Engineer: A helical tyrosine sits amid the site on our target, cytochrome c oxidase assembly factor 6 from Saccharomycetales.

The target sequence is: MGLFSSEKAEQPDMVKRSSRKVCWEARDKFFACLDKHNIEDAVKNSKEATKNCGAEEKEFEKDCVKSWVEYFKQKRANDIEKERQLKILEERGAIKLDSTTSFK

The starting minibinder, 86 residues long, is: DEEEDEIKQIILEIIARIMIFLQRILRKIYEIKFIVLKLMEKNPENRDILKKLLRILNKIEKTIDEKYDFLQELANEIGDEDDDDQ

Predicted structure:
Amino acid sequence: MGLFSSEKAEQPDMVKRSSRKVCWEARDKFFACLDKHNIEDAVKNSKEATKNCGAEEKEFEKDCVKSWVEYFKQKRANDIEKERQLKILEERGAIKLDSTTSFK
Amino acid sequence: DEEEDEIKQIILEIIARIMIFLQRILRKIYEIKFIVLKLMEKNPENRDILKKLLRILNKIEKTIDEKYDFLQELANEIGDEDDDDQ
Repeated sequence: MGLFSSEKAEQPDMVKRSSRKVCWEARDKFFACLDKHNIEDAVKNSKEATKNCGAEEKEFEKDCVKSWVEYFKQKRANDIEKERQLKILEERGAIKLDSTTSFK
Repeated sequence: DEEEDEIKQIILEIIARIMIFLQRILRKIYEIKFIVLKLMEKNPENRDILKKLLRILNKIEKTIDEKYDFLQELANEIGDEDDDDQ
């Protein structure tokens, strides 16, 4: 188990509320920077994200464990894409297809 | 207990990995739905079949969303956090 030994040494304690709060604040600052630069997918466009928002990205990566950093980036990109798909469905009359396709 | 906290941290990592996997599947579903919508626009003769495919994709998406919400609740229960966040 290399997983257990390496995680314990350097990672924030995500069980603690204060650690998660610091992580979420850093996440929000990084995402605000991405919004300012119109970067929707920080995973696929990681070079552009680092070039324009590298300082915020470093703080985000410091304050959050790697798995949660990856998760938050993917979720943001997917939420933006889901919103785009919803608009396309409305424009194309997808309401006729299925009224139960409403989103959370 | 130090051992219990270590187990909780491992469980949170597992939950995060599952949520990342579900997000990757959702991305593929969105891509396929876009292709189906484009095909419906250009192929009125096959619209009924394409509507059935879209309905299946919507059902799969809904199921993934439900499991995702459940995983979020589990993560909140394990953590020391009262705020509902992500």

How do they meet?

Analyst: That tyrosine, target Y71, touches M19 and I20 on the binder's first helix and Y68 on its second. The first helix supplies most of the interface. Every structure and binding outcome here comes from computation rather than experiment.

Engineer: Each variant is made from the best design so far, our baseline. Does R to K at position 55 raise, lower or preserve binding?

Analyst: It preserves predicted binding. Neither side chain at this second-helix position keeps hold of the target, and the charge is conserved. Ties are not carried forward.

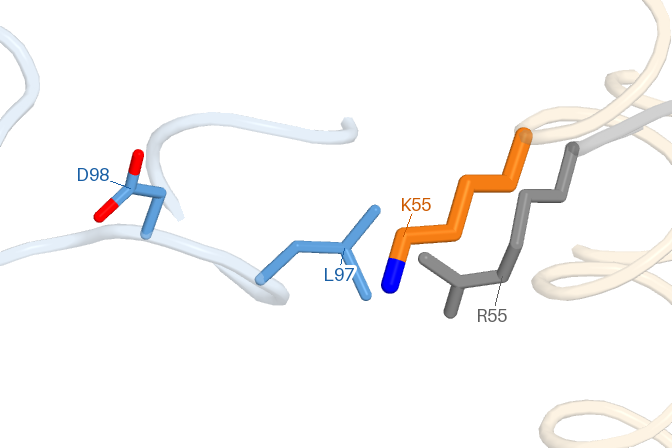
R to K at position 55, with the old side chain gray, the new one orange, and target L97 and D98 blue. Throughout, dashed lines are the polar contacts of just the one model drawn; the discussion ignores those that don't recur across predictions.

Engineer: What does G to D at position 79 do to affinity?

Analyst: It leaves predicted affinity alone. Glycine and aspartate, late in the second helix, both merely graze target V15 and R20, so the added acid gains no salt bridge.

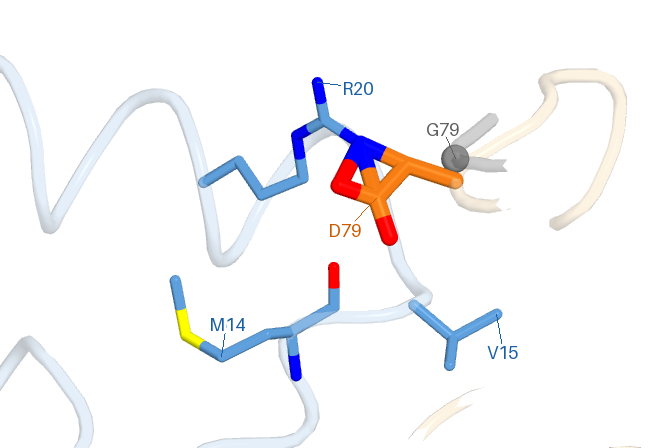
G to D at position 79, with target M14, V15 and R20.

Engineer: How would E to D at position 81 change the interaction?

Analyst: It likely wouldn't, by the predictions. Neither acid engages the target consistently. Elsewhere, binder I20 settles against target S67, without evident benefit.

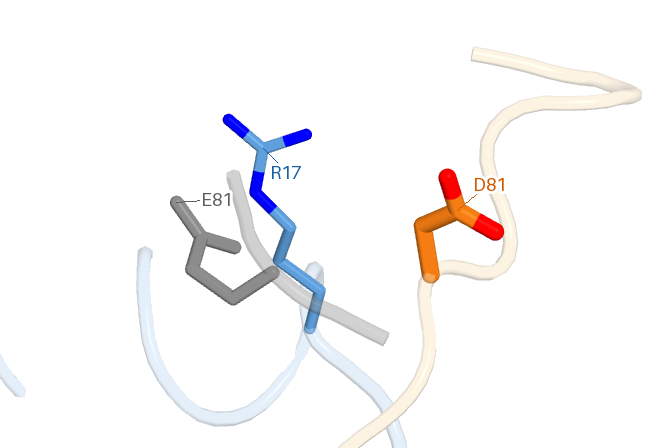
E to D at position 81, with target R17 and the old binder overlaid on the new pose.

Engineer: Does a variant with E to H at position 13, R to K at position 27 and E to Q at position 31 bind more tightly than the baseline?

Analyst: No, it is predicted to bind less tightly, and it cannot be placed reliably. In the baseline's first helix, E13 hydrogen-bonds to target S67, R27 rests on target E81 near the like-charged K44, and E31 brushes that lysine. Disturbing the hydrogen bond may hurt, but no substitution is isolated.

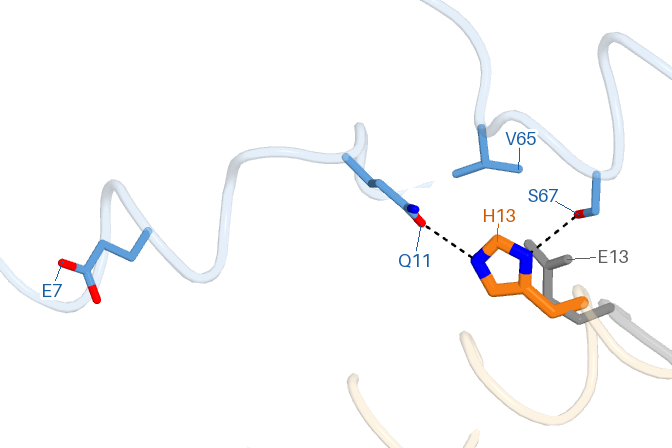
E to H at position 13, with target E7, Q11, V65 and S67.

Engineer: Do Q to M at position 23, L to F at position 26 and D to E at position 80 improve complementarity?

Analyst: No, modelled binding worsens, and the new contacts are uncertain. Binder Q23 lies against target Q74 and K75 and hydrogen-bonds to N78, while binder L26 and D80 are peripheral. Methionine and phenylalanine might crowd the area around target N78, though the blame cannot be apportioned.

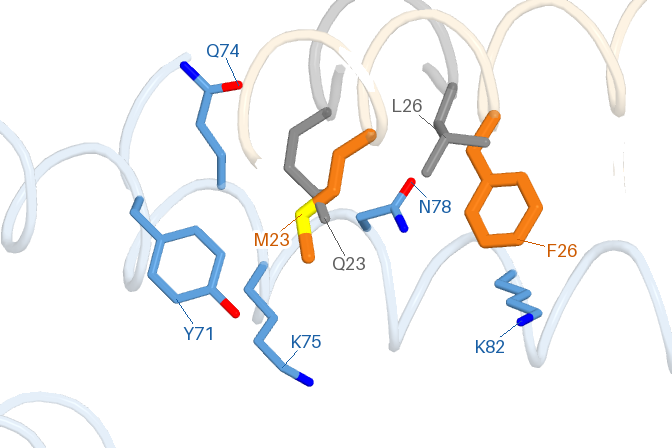
Q to M at position 23 and L to F at position 26, with target Y71, Q74, K75 and N78.

Engineer: Do R to F at position 24, Y to V at position 30 and K to R at position 51 raise, lower or preserve binding?

Analyst: They lower predicted binding, leaving no trustworthy arrangement. Phenylalanine cannot keep binder R24's salt bridge to target E70, and valine probably cannot span target N78, E81, K82 and Q85 as binder Y30 does. Either loss could matter, whereas binder K51 has no lasting contact to lose.

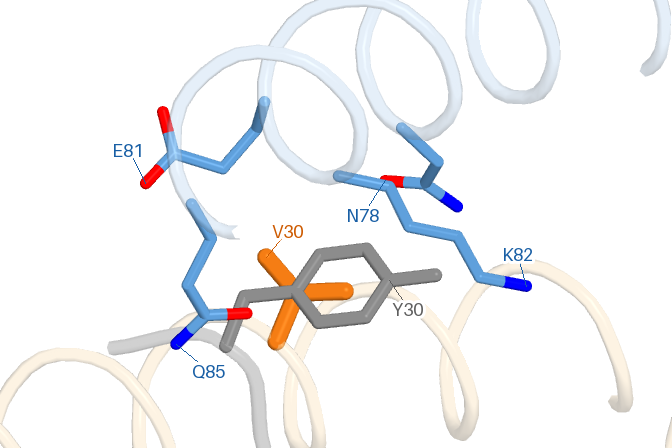
Y to V at position 30, with target N78, E81, K82 and Q85.

Engineer: What does E to M at position 41 do to affinity?

Analyst: It leaves computed affinity alone. This residue, late in the first helix, trades a salt bridge with target R92 for packing against A94. The bridge seems dispensable, or the nonpolar contact compensates.

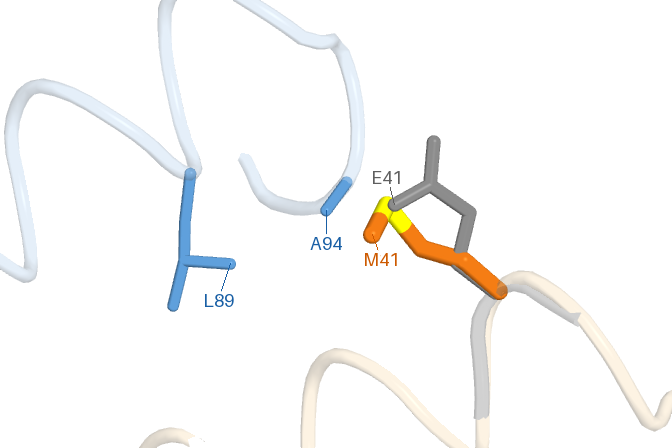
E to M at position 41, with target L89 and A94 and the old binder overlaid on the new pose.

Engineer: How would N to T at position 58 change the interaction?

Analyst: No change is expected. On the second helix, asparagine skims target T101, while threonine, with its methyl group, leans on target F103. Binder R27 meanwhile leaves target E81, perhaps offsetting that gain.

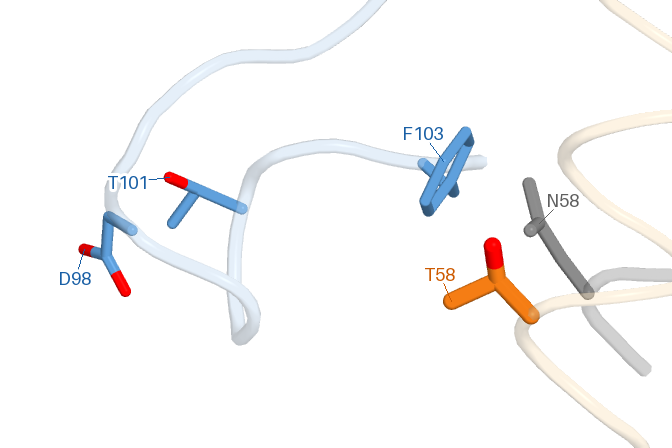
N to T at position 58, with target D98, T101 and F103.

Engineer: Does the variant with D to G at position 85 bind more tightly?

Analyst: No, just as tightly in the predictions. Binder D85 touches target W24 and glycine does not, so this contact near the chain's end appears to contribute little.

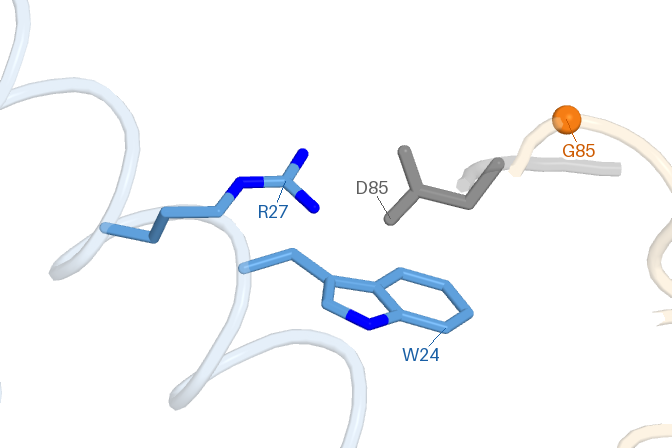
D to G at position 85, with target W24 and R27.

Engineer: Does E to S at position 81 improve complementarity?

Analyst: No, predicted binding is unchanged. Neither residue has a stable partner on the target, which probably explains why removing the charge matters so little.

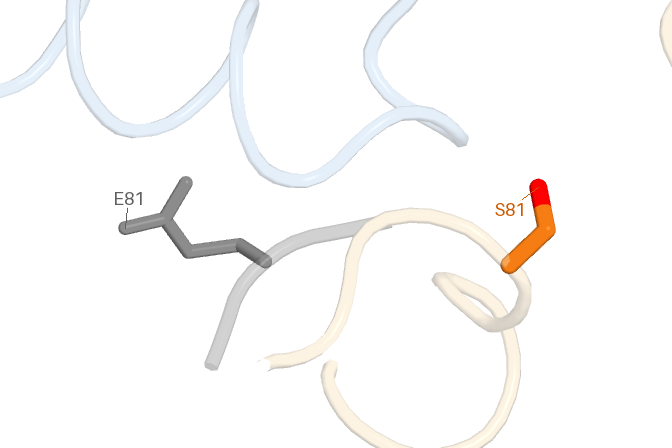
E to S at position 81, with the old binder overlaid on the new pose and no target residue close enough to draw.

Engineer: Do Q to S at position 9, R to H at position 27 and D to E at position 83 raise, lower or preserve binding?

Analyst: They raise predicted binding, and all three enter the baseline. Binder H27 gives up arginine's packing on target E81 but avoids its charge conflict with K44, only brushing target D41, Q74 and N78. Binder E83 forms a salt bridge with target K21, where the shorter aspartate just grazes target R17. Position 9 stays marginal. Better charge matching is plausible, but the binder also shifts, and no substitution earns sole credit.

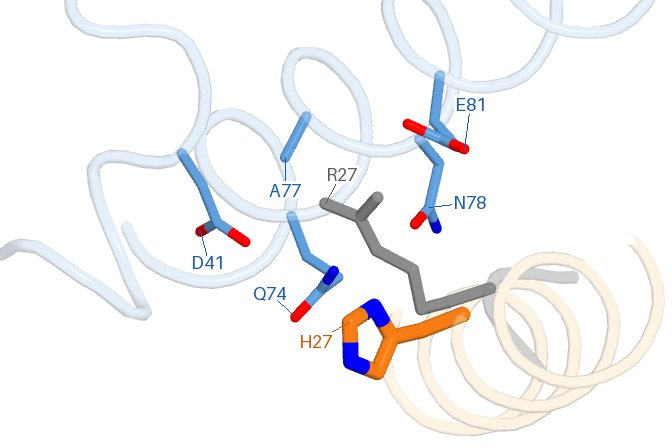
R to H at position 27, with target D41, Q74, N78 and E81.

Engineer: What does L to P at position 12 do to affinity?

Analyst: It reduces predicted affinity, and the binder's placement becomes uncertain. Binder L12 covers the nonpolar target residues M14 and V15. Proline offers less reach and lacks the backbone hydrogen a helix needs, so it probably harms both packing and helix.

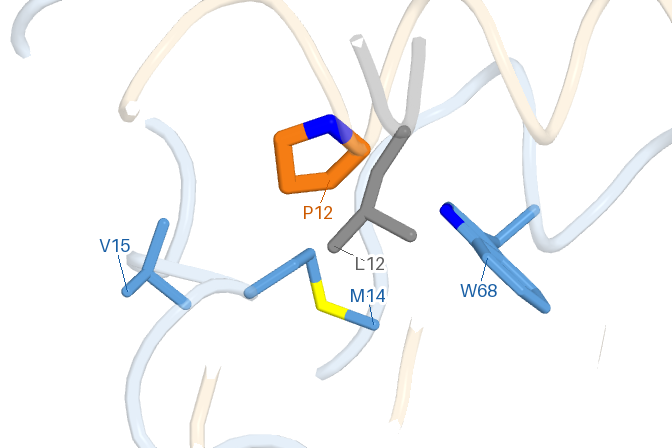
L to P at position 12, with target M14, V15 and W68.

Engineer: How would D to V at position 5, E to W at position 41 and Q to V at position 86 change the interaction?

Analyst: They likely wouldn't, as modelled. Binder V5 removes a like-charge pairing with target D13, binder W41 exchanges the bridge to target R92 for packing on G93 and A94, and position 86 stays free. The pose moves: binder F34 gains target Q85, L86 and L89, while binder Q23 and Y30 lose some contacts. Gains and losses may cancel.

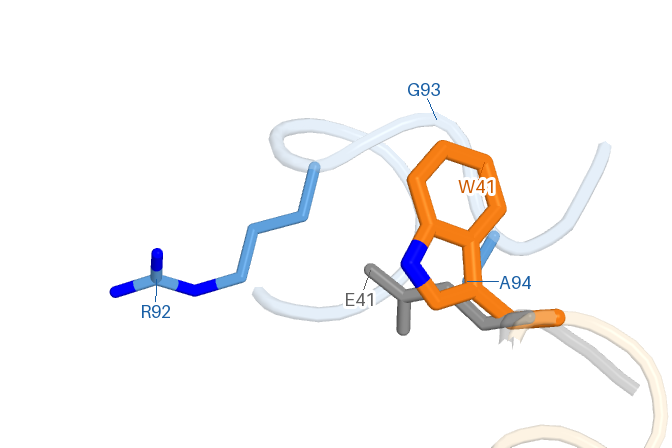
E to W at position 41, with target R92, G93 and A94 and the old binder overlaid on the new pose.

Engineer: Does the variant with Q to A at position 23 bind more tightly than the baseline?

Analyst: Yes, more tightly by prediction, and it becomes the baseline. Alanine keeps contact with target Y71 and Q74 and the backbone hydrogen bond to N78, giving up K75 and the side-chain bond to N78. The binder shifts, and its Y68 loses a hydrogen bond to target Y71. Those losses don't explain the gain, though a smaller residue may let the helices seat better.

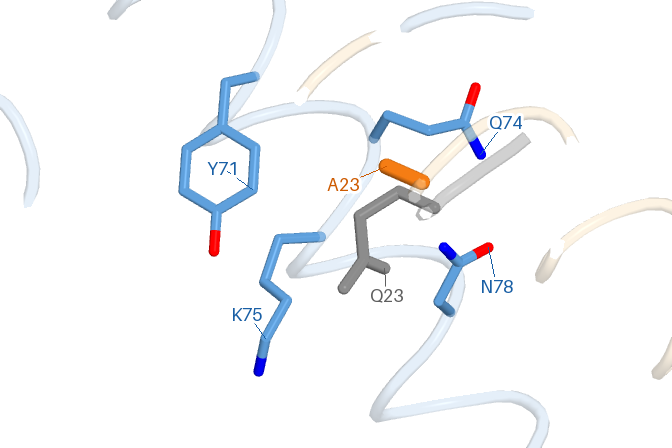
Q to A at position 23, with target Y71, Q74, K75 and N78.

Engineer: Do A to L at position 16, Y to K at position 30 and D to N at position 84 improve complementarity?

Analyst: No, predicted binding worsens greatly, with no dependable pose. Leucine may overfill the space where binder A16 meets target W68. Lysine replaces binder Y30's broad ring with a positive charge near target K82. Binder D84 has no regular partner, so the first two are likelier causes, though neither is isolated.

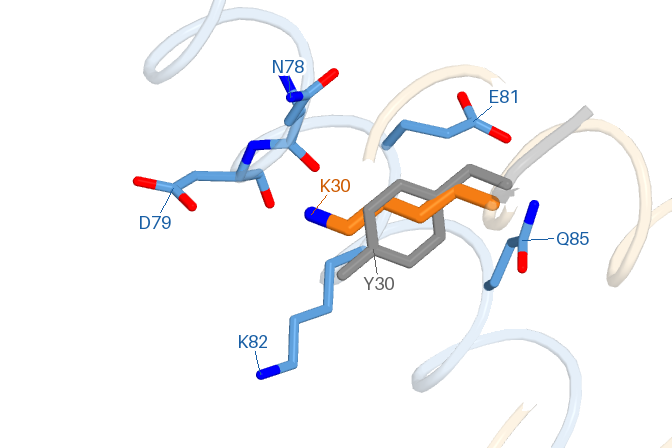
Y to K at position 30, overlaid on the earlier pose, with target N78, E81, K82 and Q85.

Engineer: Does F to L at position 34 raise, lower or preserve binding?

Analyst: It preserves computed binding. Phenylalanine on the first helix rests against target I88, while leucine only skims E81, Q85 and I88 there. The ring appears optional.

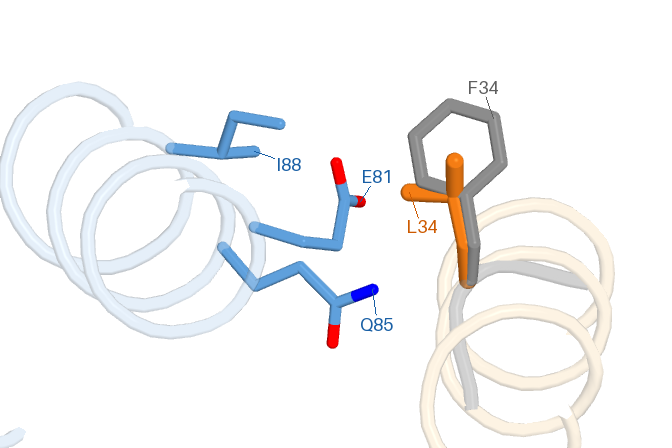
F to L at position 34, with target E81, Q85 and I88.

Engineer: What does E to D at position 81 do to affinity on this baseline?

Analyst: It again leaves predicted affinity alone. Shortening the acid removes only a glancing touch on target V15.

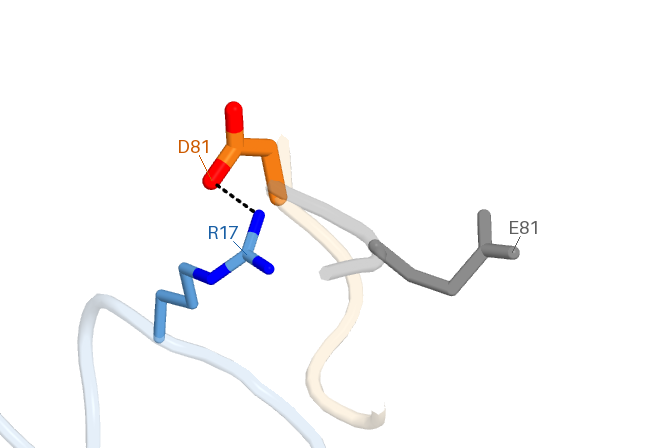
E to D at position 81, with target R17.

Engineer: How would A to P at position 16 change the interaction?

Analyst: It would sharply weaken the modelled interaction, and no credible placement emerges. Binder A16 meets target W68 from well inside the first helix. Proline probably kinks that helix, displacing the neighbouring interface residues too.

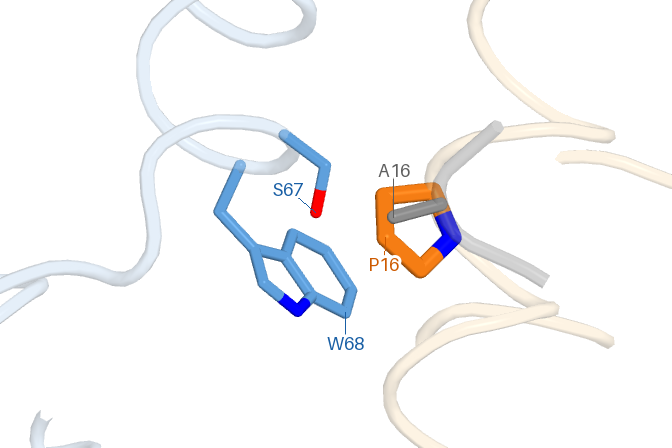
A to P at position 16, with target S67 and W68.

Engineer: Does the variant with Y to M at position 68 bind more tightly?

Analyst: Yes, far more tightly in the predictions, so it is carried forward. Both residues reach target Y71 from the second helix, and the baseline tyrosine already lacks its hydrogen bond. Flexible methionine may fit the target's ring better. Binder A75 gains a backbone hydrogen bond to target R20, while binder A16 and M19 stop packing on target W68, and binder I20 on target E70. These contacts alone don't explain so large a gain.

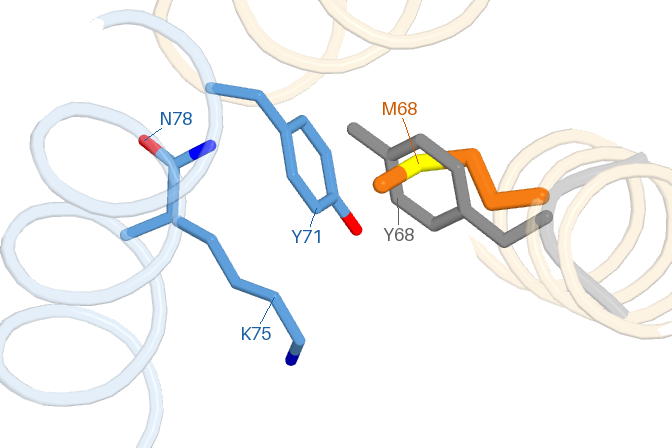
Y to M at position 68, with target Y71, K75 and N78.

Engineer: Which design is best overall?

Analyst: The one combining Q to S at position 9, Q to A at position 23, R to H at position 27, Y to M at position 68 and D to E at position 83. Its predicted binding is far better than the start's, with a confidently modelled interface.

Its sequence is: DEEEDEIKSIILEIIARIMIFLARILHKIYEIKFIVLKLMEKNPENRDILKKLLRILNKIEKTIDEKMDFLQELANEIGDEDEDDQ

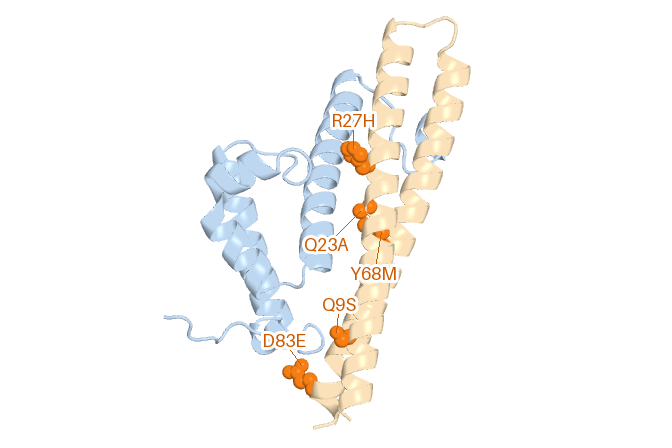
The final complex, with the target pale blue, the binder pale orange and side chains that differ from the start as orange spheres.

Engineer: What does this target want from a binder?

Analyst: The predictions favor nonpolar side chains around target Y71: binder M19 and I20, a small alanine at 23 and methionine at 68. They also favor keeping binder L12 against target M14 and V15, and binder Y30's ring across target N78, E81 and K82, although position 30 never changes alone.

Polar partners flank that core. Binder E13, R17, D65 and E41 pair with target S67, E70, K82 and R92 respectively, though the last bridge looks replaceable. Histidine at 27 and glutamate at 83 are supported only jointly with serine at 9, and the bridge to target K21 is absent from the final interface.

The predictions argue against proline at binder positions 12 and 16 and, more tentatively, against bulk at 16 or 23, valine or lysine at 30, and positive charge beside target K44. Single substitutions at loosely engaged binder positions such as 55, 79, 81 and 85 make little predicted difference.